Engineer: A phenylalanine on one of the target's helices lies where both antibody chains meet it. The target is a bacterial DUF5678 domain-containing protein, and the binder is an antibody Fv.

Target: MSKKELFEKNLVLTTEFSRYVLEHPEVAEQIPKDAVVVILPEYDQEIAGENLKVAEARREKNQPMILVRVKRLAPPRKSRLIRPIVEMVPA

Starting design: VH: EVQLQQSGPELVKPGASVKISCKASGYDFRIYSYNWVKQSPEKSLEWIGEMNLLTGETTYNQNFKAKATLTVDQSSSTAYMQLKSLTSEDSAVYYCARSLMKFFAFAGFGLDVWGTGTTVTVSS VL: DIQMTQSPASLSASVGATVTITCRTSENIGFDLAWYQQRQGKSPQLLVYAADILADGVPSRFSGSGSGTQYSLKINSLQSEDVARYYCQHSRRRPLTFGGGTQLEIK

Folding the sequences together gives this model.
Amino acid sequence: MSKKELFEKNLVLTTEFSRYVLEHPEVAEQIPKDAVVVILPEYDQEIAGENLKVAEARREKNQPMILVRVKRLAPPRKSRLIRPIVEMVPA
Amino acid sequence: EVQLQQSGPELVKPGASVKISCKASGYDFRIYSYNWVKQSPEKSLEWIGEMNLLTGETTYNQNFKAKATLTVDQSSSTAYMQLKSLTSEDSAVYYCARSLMKFFAFAGFGLDVWGTGTTVTVSS
Amino acid sequence: DIQMTQSPASLSASVGATVTITCRTSENIGFDLAWYQQRQGKSPQLLVYAADILADGVPSRFSGSGSGTQYSLKINSLQSEDVARYYCQHSRRRPLTFGGGTQLEIK
């Protein structure tokens, strides 16, 4: 997968997660201050693997990590994330 | 079309305050962060801070913490920056610019949309 | 804060030339580097993000490169509309910082 392709796919994922949070504000409360958020599409293990690599390279000492596991995308509406699993990885 | 329209130029006296508006159109205002950047007459750029619309979190450059206050009106899709206790050193062009939220691991997309700029002139 | 050292401060070249602007960082910023173009009297515009990915609508004569602490913006086949001021900027962490800028002129 090219770097450009990885960024384009992550733009979709980050945009859709942001829309999901607008619809589910309790999720924003699960994101600690200064956390790094990693989106892991279970339907694309190459993207999920690369996203973890990028997140670990960016993670600072004592920084919490939030994992957003995504099983599939819905057709376009507001957010295309369907029941993502949001997990914190304590620093 | 995606754009950020800023309020017009300000000519003010030292010690005054100014509030600059940055109105978004053509996209969902709520899913981005809004950054503010100062461009000095010498053309240097300084990041002032950002407002994350999803969490309500504001992050300031330490150099501007006592100078700037960032707010938002979601109903009008408008971000604001207030500058207080103005001096001649605050004379500059001020830009708003959007970005993805800083907390995403893939946040290296840059400031992809910039506002029209607001010139602030503080006369002595 | 991460320091961004941009060079040269000014640059003059003929139409059709190839020019390179460099940006050195005080620490490793990975791919978290962007380049902006600001034409006289206009707002900055994103040219390159993620060190080497062209923003939509940017001509292919522009290219970004680099990693770690050294990055470059290259303009092939320089055109008169490329007269502008260019900035690098990192987004590795807060505060965001910019290079000092490079003024590009046509001979």
């Amino acid at each position: 997968m090219s770097k450009k392709e990885l960024f384009e796919k992550n733009l979709v994922l980050t945009t859709e997660f942001s829309r999901y949070v607008l619809e589910h504000p309790e999720v924003a409360e699960q994101i600690p201050k200064d956390a790094v958020v990693v989106i892991l599409p279970e339907y694309d293990q190459e993207i999920a693997g690369e996203n973890l690599k990028v997140a670990e390279a960016r993670r600072e000492k004592n920084q919490p990590m939030i994992l957003v596991r995504v099983k599939r995308l819905a057709p376009p509406r507001k957010s295309r994330l369907i029941r993502p699993i949001v997990e914190m990885v304590p620093a | 079309e995606v754009q950020l329209q800023q309020s017009g130029p300000e000519l003010v006296k030292p010690g005054a305050s100014v509030k600059i508006s940055c109105k978004a159109s053509g996209y969902d205002f709520r899913i981005y962060s809004y950054n503010w950047v100062k461009q000095s007459p010498e053309k240097s750029l300084e990041w002032i801070g950002e407002m994350n619309l999803l969490t309500g979190e504001t992050t300031y450059n330490q150099n501007f913490k006592a100078k700037a206050t960032l707010t938002v009106d979601q109903s009008s899709s408008t971000a604001y920056m207030q500058l207080k206790s103005l001096t001649s050193e605050d004379s500059a062009v001020y830009y708003c610019a959007r970005s993805l939220m800083k907390f995403f691991a893939f946040a290296g997309f840059g400031l992809d949309v910039w506002g029209t700029g607001t010139t602030v002139t503080v006369s002595s | 804060d991460i320091q961004m050292t941009q060079s040269p401060a000014s640059l003059s070249a003929s139409v059709g030339a190839t020019v390179t602007i460099t940006c050195r960082t005080s620490e490793n910023i990975g791919f978290d580097l962007a380049w902006y173009q600001q034409r006289q009297g206009k707002s900055p515009q994103l040219l390159v993000y993620a060190a080497d990915i062209l923003a939509d609508g940017v001509p292919s004569r522009f290219s970004g490169s680099g990693s770690g602490t050294q990055y470059s913006l290259k303009i092939n086949s320089l055109q008169s509309e490329d007269v502008a001021r260019y900035y690098c900027q990192h987004s590795r962490r807060r505060p965001l910082t910019f290079g000092g800028g490079t003024q590009l002129e046509i001979k």

Analyst: That is Phe7. Binder residues take H: for heavy chain or L: for light, numbered sequentially along each; unprefixed residues are the target's. All structures and outcomes here are computed predictions, not measurements.

Engineer: The first trial is L:Tyr49→Phe + L:Arg92→Ile. The tyrosine rests on Phe7; the arginine hydrogen-bonds to Ala57's backbone and lies against the like-charged Arg58. Is this a stronger predicted binder?

Analyst: No, it is predicted to bind about as well, so the start remains the incumbent. L:Phe49 keeps Phe7, while L:Ile92 only grazes Arg58. Reduced repulsion may offset the lost hydrogen bond.

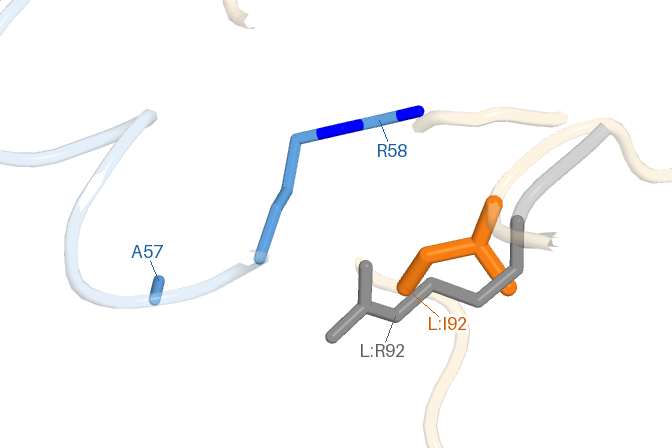
L:Arg92→Ile near Ala57 and Arg58, with the old side chain gray, the new one orange and target residues blue. The close-ups each come from a single predicted structure, whose polar contacts are dashed; the text goes by what most predictions agree on, which may be fewer bonds.

Engineer: Next is H:Ile31→Leu + L:Ala50→Phe. The isoleucine touches Ser18, Arg19 and Leu22; the alanine touches Phe7 and makes a backbone hydrogen bond to Lys3. True or false: this would outperform the incumbent?

Analyst: False, it is predicted to underperform. Both keep their contacts and L:Phe50 also leans on Lys3, but L:Phe31 loses Phe7 and Val54, and H:Phe103 loses Ile31. The added ring may crowd its neighbors.

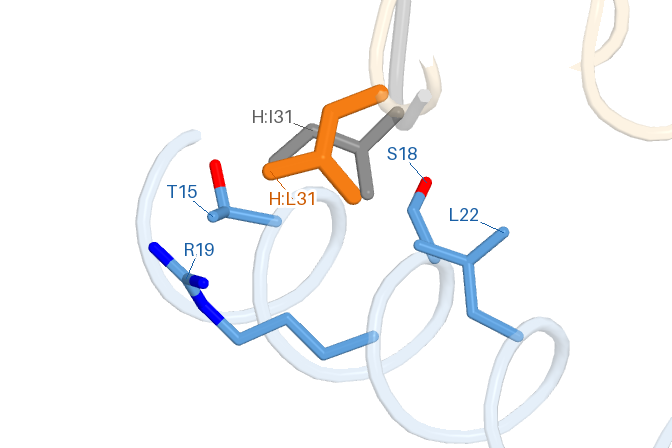
H:Ile31→Leu beside Ser18, Arg19 and Leu22.

Engineer: In H:Lys102→Leu + H:Ala107→Ser, the lysine brushes Arg58 and the alanine has no lasting contact. Is this an improvement?

Analyst: Yes, a predicted improvement, and it becomes the incumbent. H:Leu102 makes no consistent contact, and H:Ser107 just reaches Arg58. Contacts explain little, though removing a positive charge near Arg58 could help.

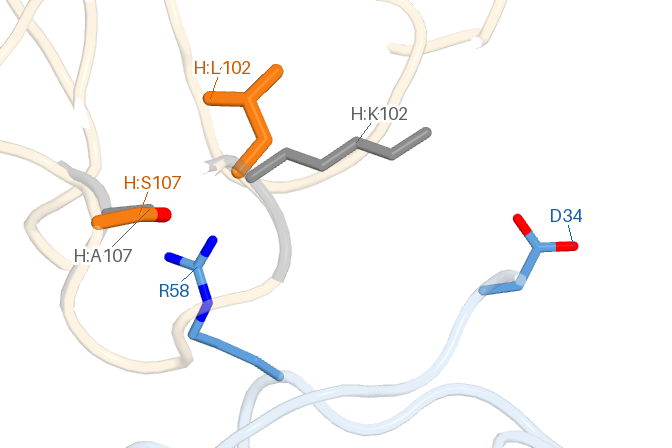
H:Lys102→Leu + H:Ala107→Ser with Asp34 and Arg58.

Engineer: Take H:Leu54→Val + H:Phe109→Val. The leucine covers Ser18, Val21 and Leu22, the phenylalanine Phe7 and Leu11. Is this variant predicted to bind less well than the incumbent?

Analyst: Yes, it is predicted to bind far less well. H:Val54 misses Leu22, H:Val109 hardly reaches Phe7, and H:Ile31 leaves Arg19 and Leu22. Despite a new L:Arg94 salt bridge to Asp34, the valines seem too short for this hydrophobic surface.

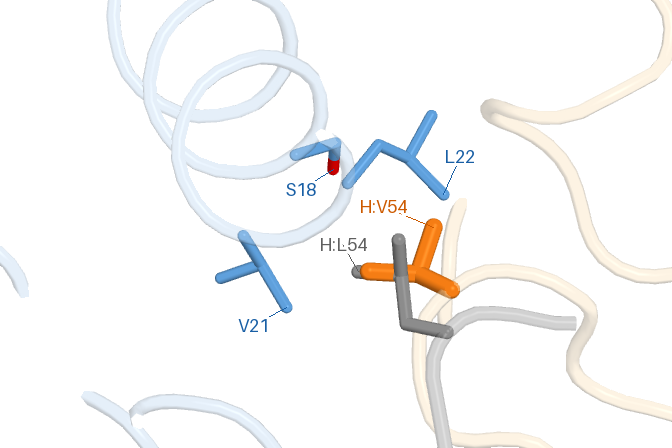
H:Leu54→Val beside Ser18, Val21 and Leu22.

Engineer: With H:Phe106→Leu + L:Asp52→Tyr, the ring sits among Leu6, Phe7, Asn10, Asn51 and Val54, and the aspartate pairs with Lys3. Is the variant predicted to be stronger?

Analyst: No, it is modelled as far weaker. H:Leu106 shifts toward Leu11 and Thr14, keeping Phe7 and Asn10, and L:Tyr52 touches Lys3 without a salt bridge. H:Ala105 also loses its backbone bond to Val37. Any of these losses could contribute.

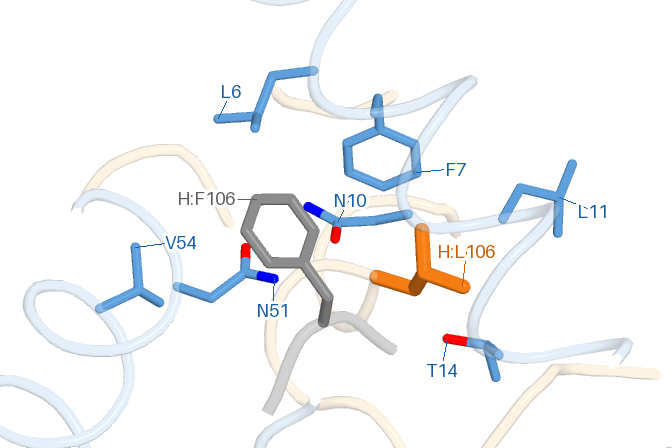
H:Phe106→Leu with Leu6, Phe7, Asn10, Leu11, Thr14, Asn51 and Val54.

Engineer: Now H:Ile31→Tyr + H:Leu100→Asn. The isoleucine lies on Ser18, Arg19 and Leu22, the leucine on Leu11. True or false: this beats the incumbent?

Analyst: False, predicted binding falls. H:Tyr31 loses Ser18, and H:Asn100 leaves Leu11 and merely skims Thr14. A polar amide is probably a poor partner for Leu11.

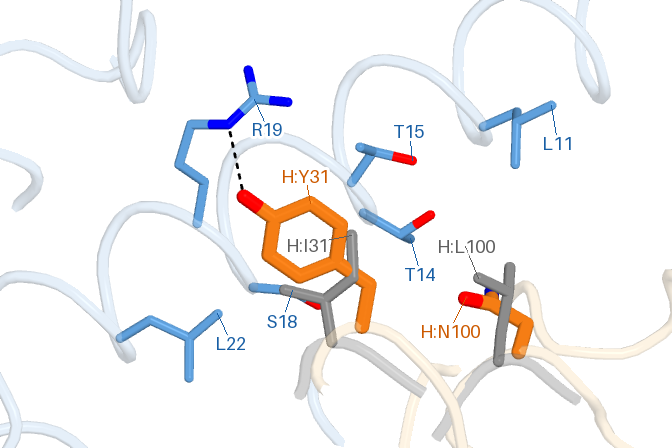
H:Ile31→Tyr + H:Leu100→Asn along Leu11, Thr14, Ser18, Arg19 and Leu22.

Engineer: Consider H:Phe103→Leu + L:Phe31→Leu. The heavy-chain ring touches Ile31 and Val37, and its backbone bonds to Val37's; the light-chain ring meets Lys3, Phe7 and Val54. Does this improve on the incumbent?

Analyst: No, it is a large predicted step backward. The backbone bond survives, but H:Leu103 loses Ile31 and L:Leu31 loses Val54. Leucine apparently cannot span what the rings cover.

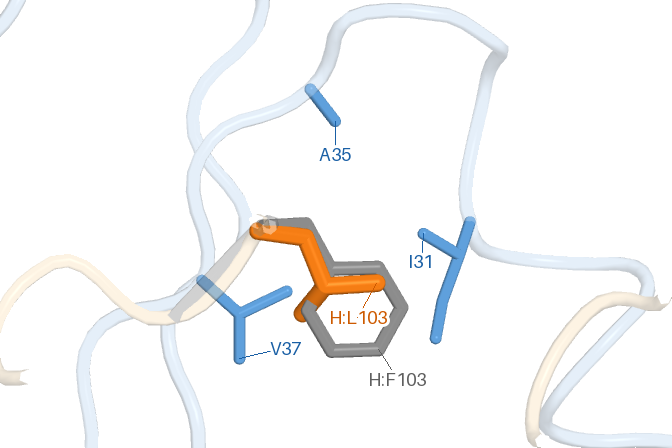
H:Phe103→Leu near target Ile31, Ala35 and Val37.

Engineer: Then H:Ala105→Leu + L:Arg92→Trp. The alanine touches Ala55 and bonds through its backbone to Val37 and Arg58; the arginine hydrogen-bonds to Ala57 and Arg58. Is this one expected to bind less well?

Analyst: Yes, its predicted binding is far weaker. H:Leu105 adds Val36 and Val54 but loses the Val37 bond, and L:Trp92 keeps Arg58 but drops Ala57. Bulk at H:105 may push the loop off the target's strand.

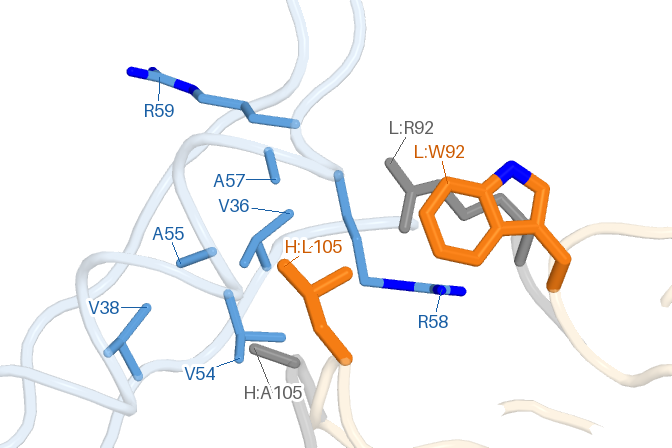
H:Ala105→Leu + L:Arg92→Trp with Val36, Val54, Ala55, Ala57 and Arg58.

Engineer: In H:Met101→Pro + L:Asp32→Glu, the methionine grazes Ser18 and the aspartate forms a salt bridge with Arg58. Is this modelled as a stronger binder?

Analyst: Yes, it is predicted to be stronger and becomes the incumbent. H:Pro101 has no regular contact, and L:Glu32 keeps the bridge. H:Leu100 gains Thr14, H:Phe109 gains Asn10 and H:Phe104's backbone bonds to Arg58, though H:Phe106 loses Val54. Proline may stiffen the loop, or glutamate's reach may help; the trial cannot separate them.

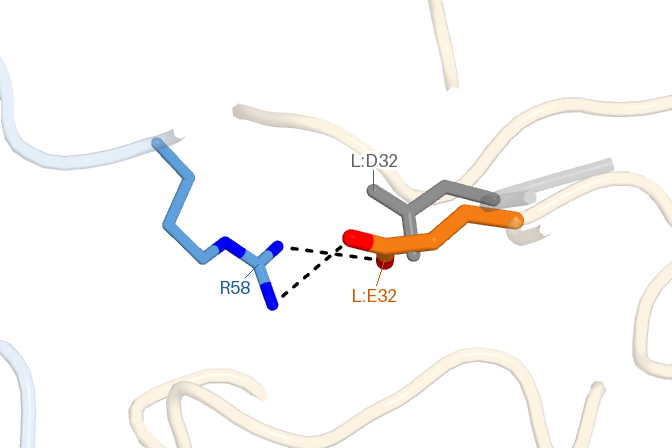
L:Asp32→Glu beside Arg58.

Engineer: Next, H:Thr55→Tyr + L:Arg93→His. The threonine brushes Ala28 and Ile31, the arginine Arg58 and Glu60. True or false: this would outperform the incumbent?

Analyst: False, it is computed to underperform. H:Tyr55 settles on Ala28 and Ile31 while L:His93 stays peripheral, but H:Ile31 loses Leu22 and H:Glu57 loses Lys33. The new packing may displace existing contacts.

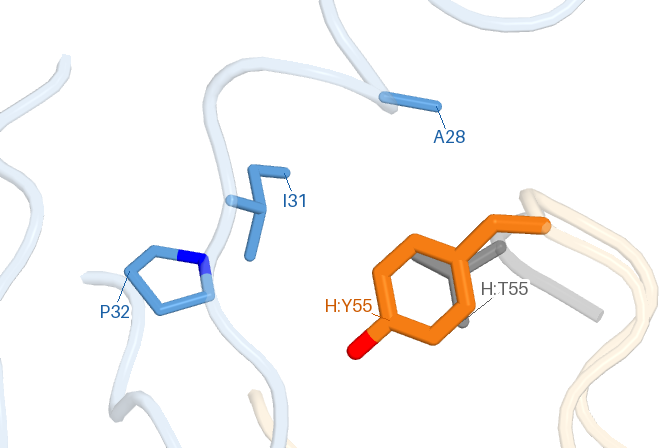
H:Thr55→Tyr near target Ala28, Ile31 and Pro32.

Engineer: Take H:Ala105→Met + H:Phe106→Asn. The alanine touches Val38 and Ala55, with backbone bonds to Val37 and Arg58; the ring meets Leu6, Phe7, Asn10 and Asn51. Is that an improvement?

Analyst: No, the prediction is a major step backward. H:Met105 reaches Asn10, Val38, Ile39 and Asn51 but loses both backbone bonds, and H:Asn106 retains only Phe7 and Asn10. As with leucine, a larger residue at H:105 seems to disrupt strand pairing.

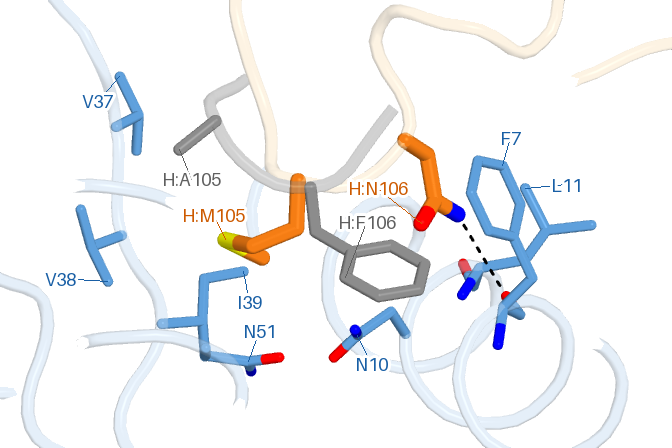
H:Ala105→Met + H:Phe106→Asn among Phe7, Asn10, Val37, Val38, Ile39 and Asn51.

Engineer: In H:Phe104→Asn + H:Phe106→Gln, the first ring lies on Thr14, Phe17, Val37 and Ile39, the second on Leu6, Phe7, Asn10 and Asn51. Would one anticipate a drop in predicted binding?

Analyst: Yes, predicted binding drops. H:Asn104 makes only a backbone bond to Val37, H:Phe103 loses its own, and H:Gln106 has no persistent contact. Amides presumably cannot replace the rings' hydrophobic packing.

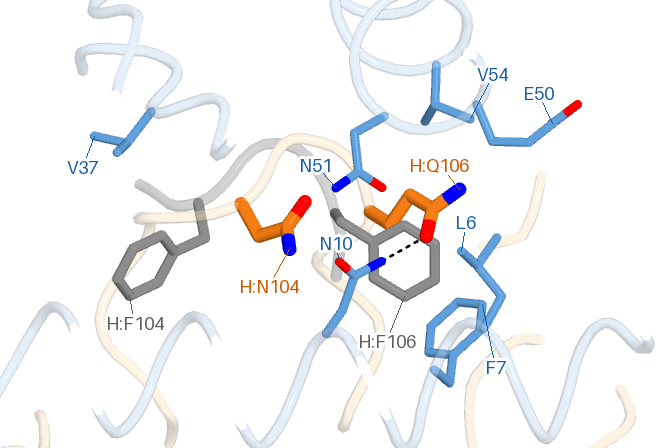
H:Phe104→Asn + H:Phe106→Gln with Leu6, Phe7, Asn10, Val37 and Asn51.

Engineer: With H:Leu100→Gly + L:Ala51→Tyr, the leucine covers Leu11 and Thr14, and the alanine skims Lys3. Is this computed to be stronger?

Analyst: No, it is predicted to be much weaker. H:Gly100 loses both contacts, L:Tyr51 takes up Lys3 as L:Phe31 leaves it, and H:Phe104 loses its Arg58 bond. Glycine may both uncover Leu11 and loosen the loop.

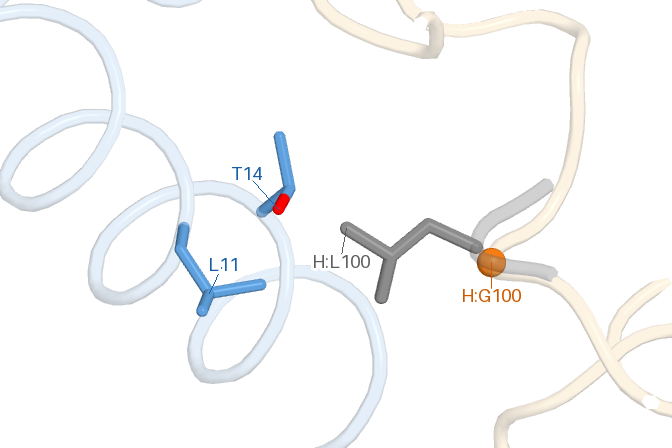
H:Leu100→Gly opposite Leu11 and Thr14.

Engineer: Now H:Glu57→Asp + H:Ser107→Thr. The glutamate rests against Lys33; the serine grazes Phe7 and Arg58. True or false: this beats the incumbent?

Analyst: False, the two are predicted to roughly tie, so the incumbent stays. Both substitutions preserve their contacts, and H:Thr58 adds a backbone bond to Lys33. These positions seem to tolerate conservative changes.

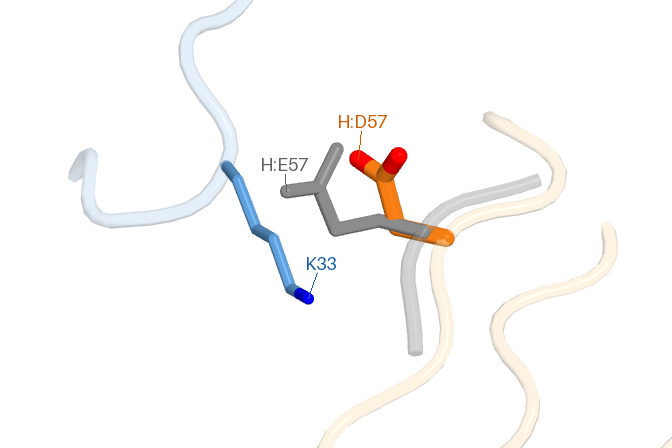
H:Glu57→Asp beside Lys33.

Engineer: Consider H:Arg30→Ala + H:Phe106→Tyr. The arginine touches Leu22, the ring Leu6, Phe7, Asn10 and Asn51. Is it an improvement?

Analyst: No, a predicted step backward. Both keep their contacts and H:Tyr106 adds Val54, but H:Leu54 loses Val21 and H:Leu100 loses Thr14. The hydroxyl may fit poorly, though the contacts leave the cause unclear.

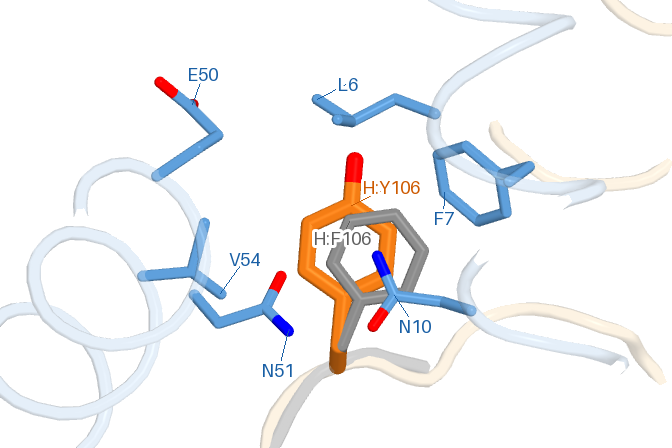
H:Phe106→Tyr among Leu6, Phe7, Asn10, Asn51 and Val54.

Engineer: In H:Leu100→Asp + H:Phe106→Ile, the leucine lies on Leu11 and Thr14, and the ring again on Leu6, Phe7, Asn10 and Asn51. Is this variant expected to bind less well than the incumbent?

Analyst: Yes, it is predicted to bind less well. H:Ile106 keeps those partners and adds Val54, but H:Asp100 disengages, and H:Phe103 loses its packing with Ile31 and Val37. A charge likely suits the Leu11 patch poorly.

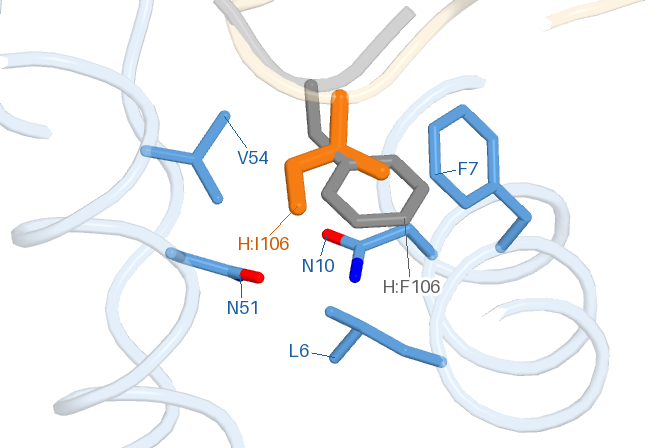
H:Phe106→Ile among Leu6, Phe7, Asn10, Asn51 and Val54.

Engineer: Which design is best overall?

Analyst: The incumbent, carrying H:Met101→Pro + H:Lys102→Leu + H:Ala107→Ser + L:Asp32→Glu. It is predicted to bind far better than the start, with a confidently modelled interface.

Final design: VH: EVQLQQSGPELVKPGASVKISCKASGYDFRIYSYNWVKQSPEKSLEWIGEMNLLTGETTYNQNFKAKATLTVDQSSSTAYMQLKSLTSEDSAVYYCARSLPLFFAFSGFGLDVWGTGTTVTVSS VL: DIQMTQSPASLSASVGATVTITCRTSENIGFELAWYQQRQGKSPQLLVYAADILADGVPSRFSGSGSGTQYSLKINSLQSEDVARYYCQHSRRRPLTFGGGTQLEIK

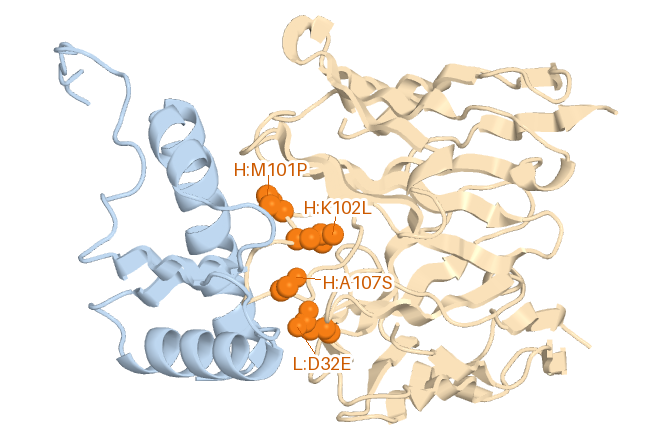
The final complex, with the target pale blue, the binder pale orange and side chains changed from the start as orange spheres.

Engineer: What does this target want from a binder?

Analyst: Substitutions come in pairs, so single-position preferences are inferences. The predictions favor a hydrophobic third heavy-chain loop: phenylalanines at H:103 and H:104 over Val37 and its surroundings, phenylalanines at H:106 and H:109 against Phe7, and leucine at H:100 on Leu11. A small H:Ala105 lets the backbone pair with Val37. H:Ile31 and H:Leu54 cover the helix around Leu22, while L:Phe31, a small L:Ala50 and a ring at L:49 surround Phe7. Acids at L:32 and L:52 meet Arg58 and Lys3.

The predicted gains leave that core intact, with proline at H:101, uncharged leucine at H:102, serine at H:107 and glutamate at L:32. The predictions disfavor shrinking the hydrophobic anchors or making them polar, enlarging H:105, and adding rings at the rim that cost existing contacts.